The target is a DUF4168 domain-containing protein from Maricaulis.

Target sequence: MTDAQAPEQFELTDQHVTAFIHAATGINAVVEDLGPQIEAAETEDTRQQLQMQAQAQMAEIVTDAGLTVVQYNSIANAAQSDEDIANRIRMTAEAMDTQQ

Starting nanobody, numbered sequentially along the chain: QVQLVESGGGLVQPGGSLRLSCAASGHTFVIVIRLPMGWFRQAPGQGLEAVAAISGDGSSTYYADSVKGRFTISRDNSKNTLYLQMNSLRAEDTAVYYCAAGDSDELYDPDNADYWGQGTLVTVSS

Every structure and binding effect described here is computed, not measured.

## Trial 1: Two CDR1 isoleucines

What does I31L/I33F do in the nanobody's CDR1 loop? It scores far below the starting design, which remains the working design. Binder Ile31 normally nestles among target Met58, Ala59, Val62, Val69 and Tyr72, while Ile33 rests on target Met52, Gln55 and Ala56. The variant cannot be placed reliably. Both replacements are hydrophobic, so shape may be the problem.

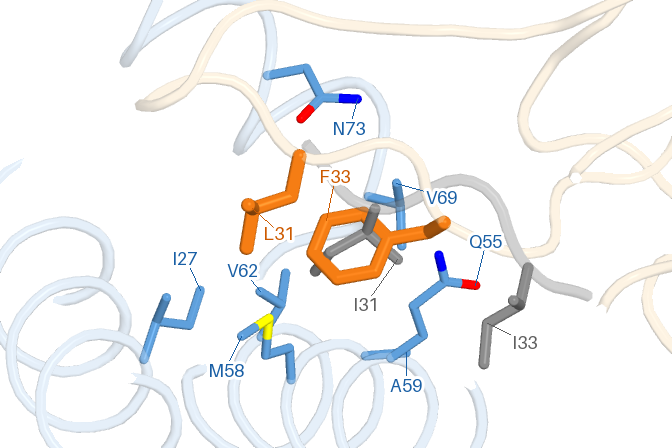
I31L/I33F near target Gln55, Met58 and Val69, with old side chains gray, new ones orange and target residues blue. The close-ups each come from a single predicted structure, whose polar contacts are dashed; the text follows the consensus of the predictions, so the two can differ.

## Trial 2: Tyrosines in CDR3

How does CDR3 respond to G102Y/D103Y? The pair scores far below the working design. Binder Gly102 only grazes target Val70, but Asp103 hydrogen-bonds to target Thr68 and the backbone of Val70. No dependable pose emerges with the tyrosines, whose large rings probably cannot stand in for a compact carboxylate.

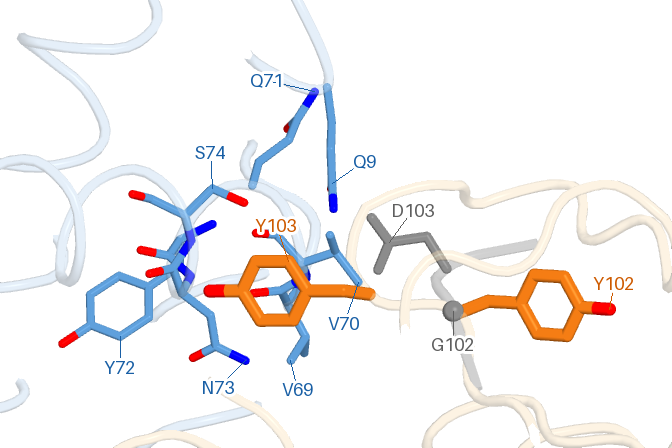
G102Y/D103Y overlaid on the earlier pose, beside target Val69, Val70 and Gln71.

## Trial 3: Glycine 28 and leucine 31

What about T28G/I31L, both in CDR1? This variant scores below the working design. Glycine removes the side chain that binder Thr28 lays against target Val31, and leucine moves the branch point of the residue facing target Met58 and Tyr72. Either could loosen the fit, but the new pose is too uncertain to tell.

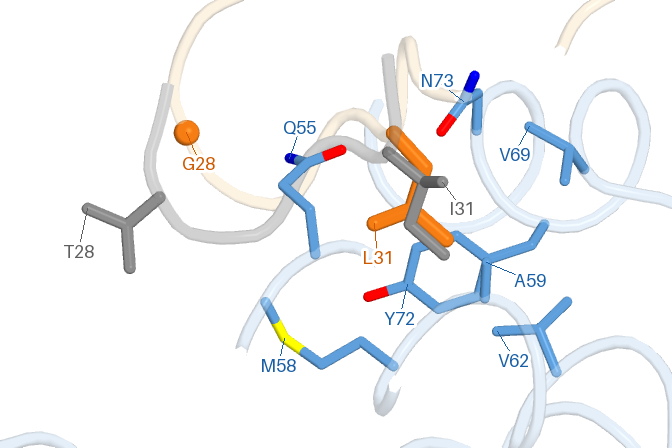
T28G/I31L with target Met58, Val62 and Tyr72.

## Trial 4: A carbon added in two loops

Does V30L/G56A, spanning CDR1 and CDR2, make a difference? It scores far above the working design and takes its place, with both changes carried forward.

Binder Val30 has a backbone hydrogen bond to target Gln55, whereas Leu30 merely brushes target Met58 and Ala76. Binder position 56 has no consistent contact before or after. Elsewhere, binder Arg34 settles against target Ala59, while Thr28 leaves target Val31 and Phe29 leaves target Ile27. CDR1 may be reseating itself, but these contacts do not explain so large a gain or show which change drives it.

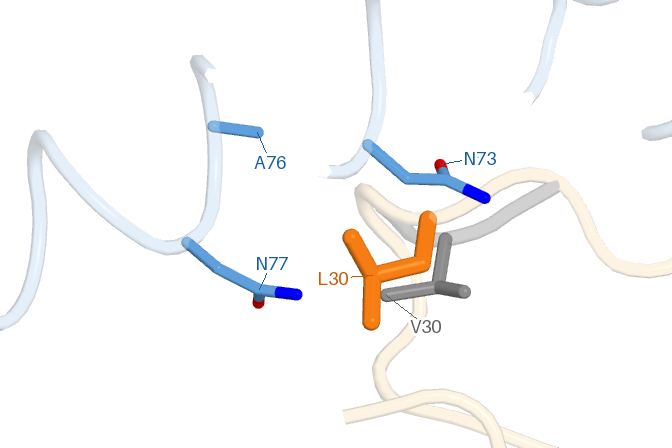
V30L near target Asn73, Ala76 and Asn77.

## Trial 5: An acid and a ring

How does T28D/L30Y fare in CDR1? It scores far below the new working design. Binder Thr28 and Leu30 both skim target Met58, and their replacements yield no trustworthy pose. Such light contacts explain little, though a charge near methionine or extra bulk in the loop could be costly.

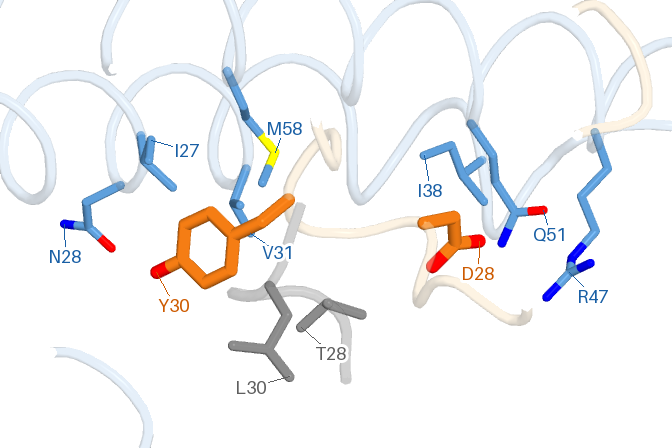
T28D/L30Y overlaid on the earlier pose, with target Asn28, Val31 and Met58.

## Trial 6: Longer side chains at 33 and 103

What follows from I33Y/D103E? The result scores far below the working design. Binder Ile33 lies against target Gln55 and Asp103 bonds to target Thr68 and Val70, but where their replacements sit is unresolved. Glutamate keeps the charge, yet its extra carbon may overshoot those partners. The tyrosine could equally be responsible.

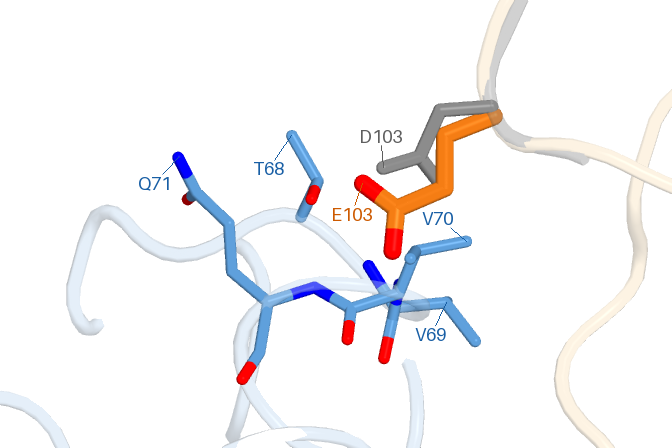
D103E overlaid on the earlier pose, beside target Thr68, Val69 and Val70.

## Trial 7: Lysine 30 and phenylalanine 114

What happens when L30K/D114F adds a positive charge to CDR1 and removes a negative one from CDR3? The design scores far below the working one. Binder Leu30 lightly meets target Met58 and Ala76, and Asp114 leans on target Val70. Lysine may suit that nonpolar setting poorly, although no reliable pose is available to check this.

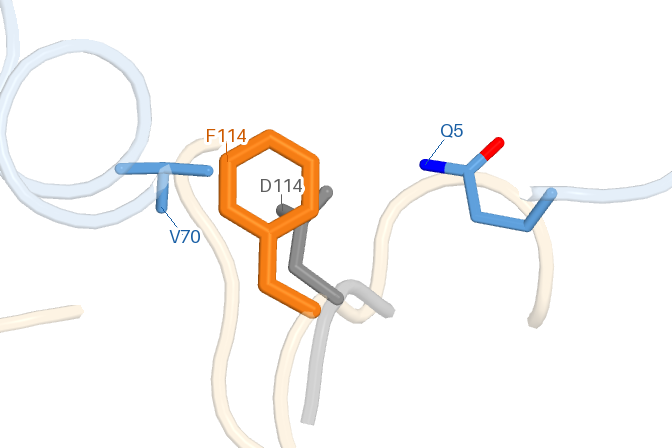
D114F overlaid on the earlier pose, with target Gln5 and Val70.

## Trial 8: Methionine 30 and valine 114

How do the same positions take L30M/D114V? This pair scores below the working design. In a shifted pose, binder Met30 contacts target Asn73 and Asn77 and bonds through its backbone to Gln55, while binder Val114 keeps the aspartate's contact with target Val70. Binder Thr28 and Phe29 regain their starting contacts, but Asp103 loses its bond to the target's Val70 backbone, which may outweigh the added packing.

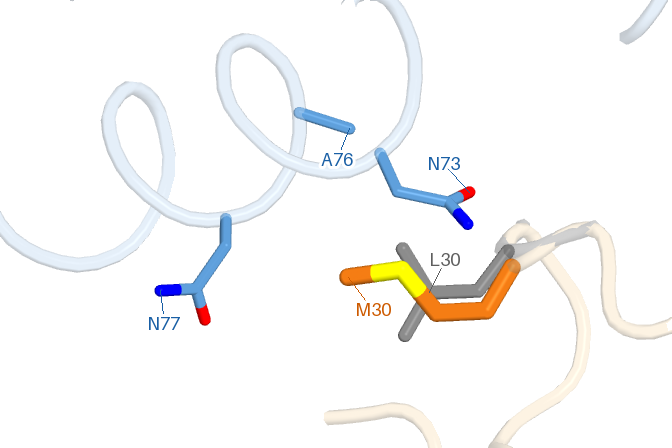
L30M beside target Asn73, Ala76 and Asn77.

## Trial 9: Tyrosine 30 and valine 34

Where does the CDR1 pair L30Y/R34V land? It scores far below the working design. The pose moves, with binder Tyr30 exchanging leucine's faint contacts for packing against target Val31 and a backbone hydrogen bond to target Tyr72. Binder Val34 touches target Gln55, whereas Arg34 reaches target Ala59. Shortening that side chain may be costly, but it is not tested alone.

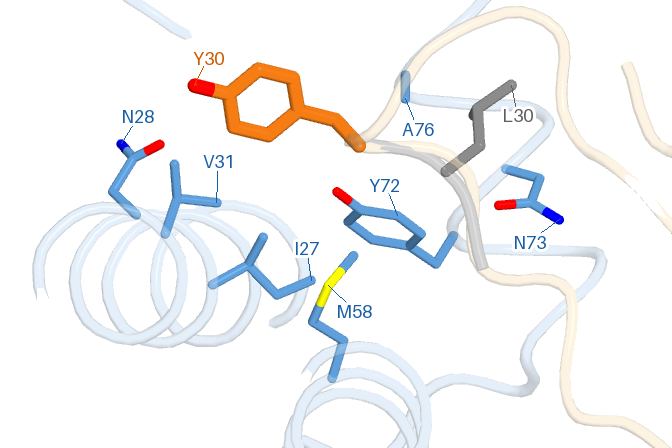
L30Y among target Asn28, Val31 and Tyr72.

## Trial 10: Serine 33 and tyrosine 34

What does I33S/R34Y do to this end of CDR1? It scores about level with the working design and is not carried forward. Binder Ser33 retains isoleucine's packing and backbone bond with target Gln55. Tyr34 lies across target Met52, Gln55 and Ala56 instead of Ala59, and the binder's framework Lys79 picks up target Gln48. A backbone bond needs no particular side chain, and the ring may make up for the bulk lost next door.

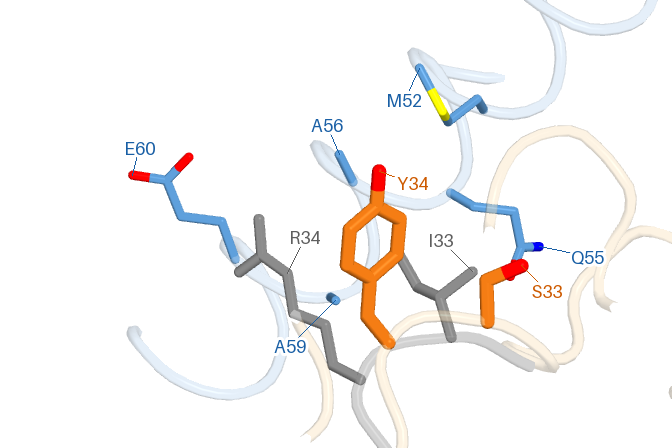
I33S/R34Y with target Met52, Gln55, Ala56 and Ala59.

## Trial 11: Tyrosine 30 and glycine 59

How does L30Y/S59G, pairing CDR1 with CDR2, compare? It scores above the working design, and both changes are carried forward.

Where Leu30 makes only glancing contact, binder Tyr30 rests against Asn28 and Val31 on a target helix and forms a backbone hydrogen bond to target Tyr72. A ring with a polar tip plausibly suits this mixed surface. Binder position 59 has no steady contact as serine or glycine, though it might influence loop shape. Tyr30 also appears in trials 5 and 9, so any benefit seems to depend on the accompanying change.

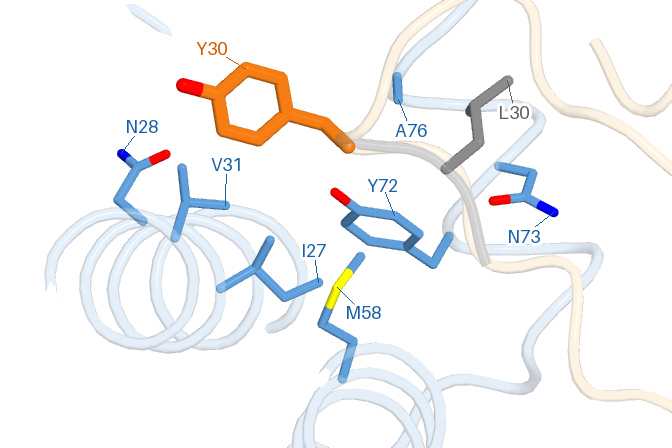
L30Y with target Asn28, Val31, Met58 and Tyr72.

## Trial 12: An isomer and a hydroxyl

What comes of the chemically modest I31L/Y115F? It scores far below the new working design. Binder Ile31 now lies against target Asn73, with its backbone bonded to Gln55. In CDR3, Tyr115 contacts target Val70 and hydrogen-bonds to Asn73. The variant has no convincing pose, perhaps because phenylalanine lacks the hydroxyl or because leucine's branching unsettles CDR1.

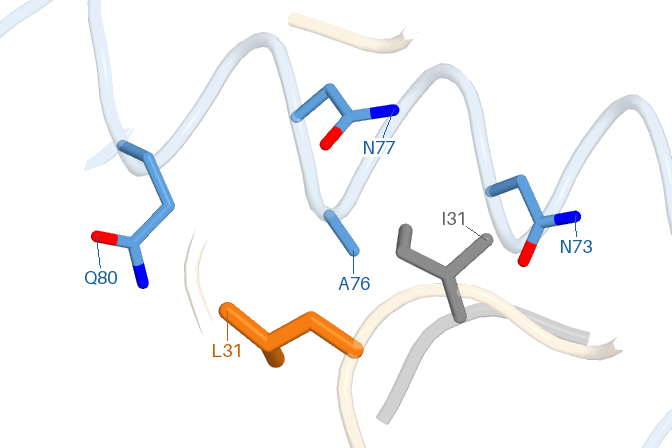
I31L near target Asn73, Ala76 and Asn77.

## Trial 13: Small polar residues in CDR3

How does D103S/Y115N perform? The variant scores far below the working design. Binder Asp103 now bonds to target Thr68 and the backbone of both Val69 and Val70, while Tyr115 spans target Val70 and Asn73. The replacements cannot be located with confidence. Both can form hydrogen bonds, but serine lacks the charge and asparagine the ring, so polarity alone seems insufficient.

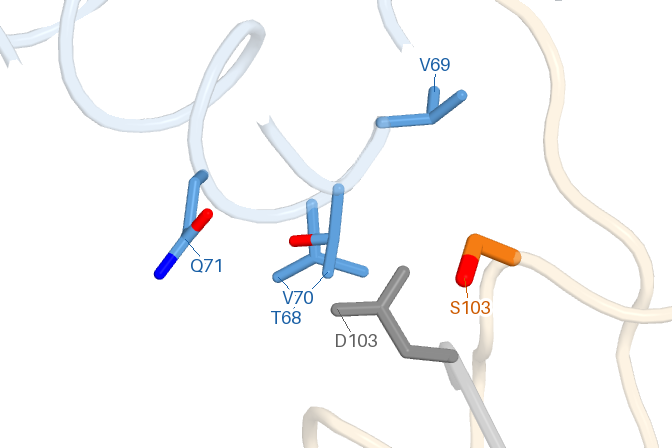
D103S beside target Thr68, Val69 and Val70.

## Trial 14: Polar residues in mid-CDR1

What is the effect of I31N/V32H? Together they score far below the working design. In that design, binder Val32 fills the patch formed by target Met58, Ala59, Val69 and Tyr72, which Ile31 occupies at the start, and Ile31 sits against target Asn73. The variant's placement is uncertain, but burying a polar histidine in this largely hydrophobic patch is likely unfavorable.

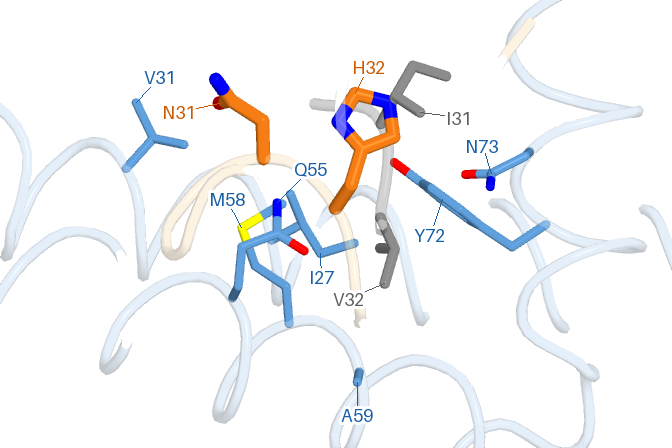
I31N/V32H overlaid on the earlier pose, among target Gln55, Met58, Tyr72 and Asn73.

## Trial 15: Glutamine 33 and isoleucine 35

How does CDR1 handle I33Q/L35I? It scores far below the working design. Binder Ile33 meets target Gln55 and Leu35 meets target Val69, and no clear arrangement emerges once they are replaced. Serine at 33 is tolerated in trial 10, which casts some suspicion on the altered branching at 35. However, glutamine is longer and has different neighbors here.

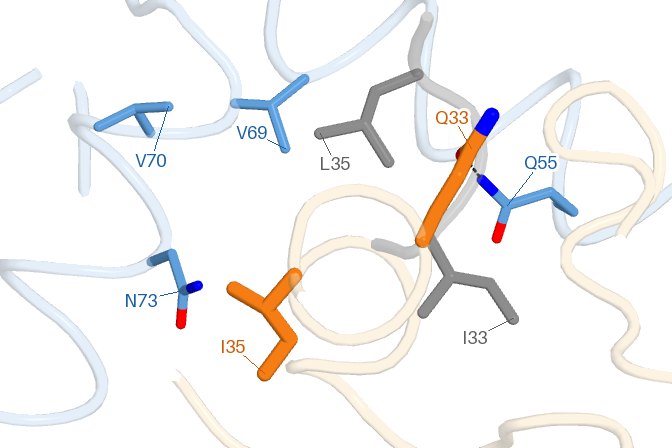
I33Q/L35I with target Gln55, Val69 and Val70.

## Trial 16: Tryptophan 35 and serine 114

What if L35W/D114S enlarges a CDR1 residue and shrinks one in CDR3? The combination scores far below the working design. Binder Leu35 and Asp114 cover the adjacent target residues Val69 and Val70, respectively. Tryptophan may crowd the first and serine may fall short of the second, though the modelled pose is too doubtful to confirm either.

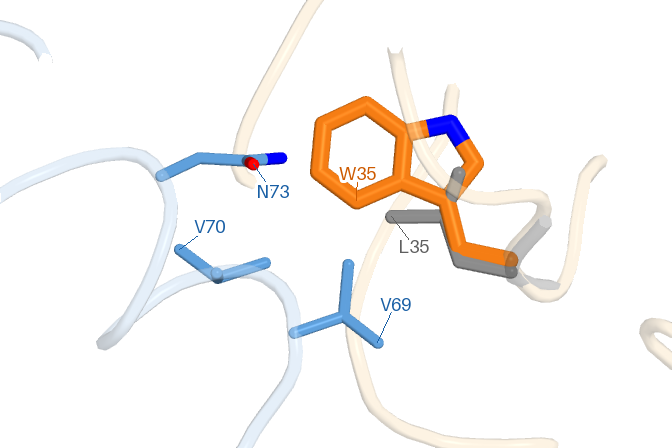
L35W overlaid on the earlier pose, near target Val69, Val70 and Asn73.

## Trial 17: Glycine 103 and phenylalanine 115

What does D103G/Y115F do in CDR3? It scores far below the working design. The binder adopts a different pose, in which Gly103 just grazes target Val70 and Phe115 still rests on it. The aspartate's hydrogen bonds to target Thr68, Val69 and Val70 are gone, as is the tyrosine's to target Asn73. Packing alone appears unable to replace these polar links.

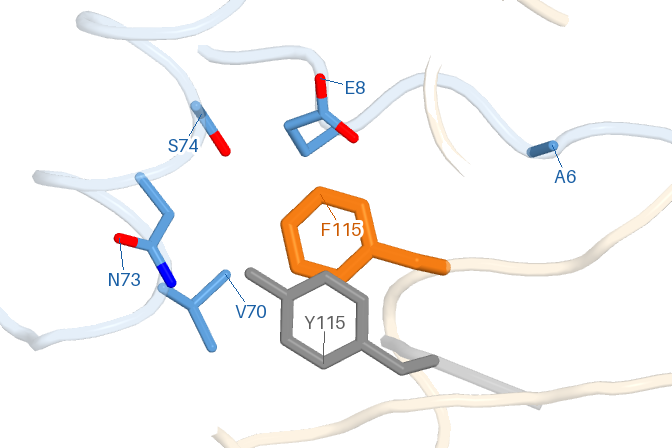
Y115F beside target Val70, Asn73 and Ser74.

## Trial 18: Threonine 30 and leucine 103

How does Y30T/D103L turn out? This design scores far below the working one. Threonine removes the CDR1 ring that lies on target Asn28 and Val31. Leucine resembles aspartate in outline, but its side chain cannot hydrogen-bond to target Thr68 or the neighboring backbone. No credible pose results, and either loss could contribute.

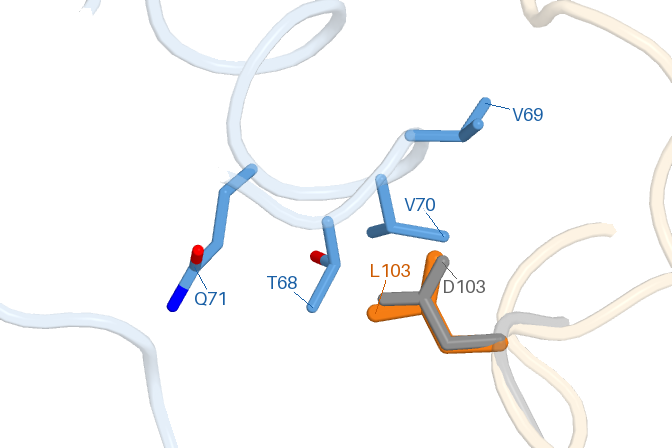
D103L overlaid on the earlier pose, with target Thr68, Val69 and Val70.

## What the predictions favor

The best design in the series comes from trial 11. It carries V30Y/G56A/S59G relative to the start, scores far above it and has a confidently predicted interface.

Its sequence: QVQLVESGGGLVQPGGSLRLSCAASGHTFYIVIRLPMGWFRQAPGQGLEAVAAISADGGSTYYADSVKGRFTISRDNSKNTLYLQMNSLRAEDTAVYYCAAGDSDELYDPDNADYWGQGTLVTVSS

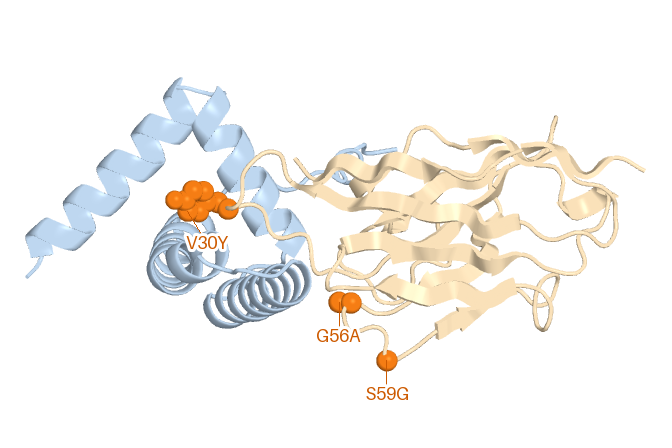
The whole final complex, with the target pale blue, the binder pale orange and side chains that differ from the start as orange spheres.

The predictions favor a CDR1 that combines close packing with backbone hydrogen bonds to target Gln55, Tyr72 and Asn73. A compact, branched hydrophobic residue, here binder Val32, fills the patch around target Met58, Ala59, Val69 and Tyr72. Around it, binder Tyr30 covers target Asn28 and Val31, Ile31 meets target Asn73, and Leu35 meets target Val69. Binder positions 33 and 34 allow some latitude, since serine with tyrosine scores about level with isoleucine and arginine in the one setting tested.

In CDR3, they favor a short carboxylate at 103 for target Thr68 and the adjoining backbone, Asp114 against target Val70, and a hydroxyl-bearing ring at 115 for target Val70 and Asn73. They argue against replacing binder Ile31, Asp103, Asp114 or Tyr115, making positions 31 and 32 polar, or reshaping Leu35. Every such variant scores lower, although each carries two changes, so the cost of any single one remains an inference.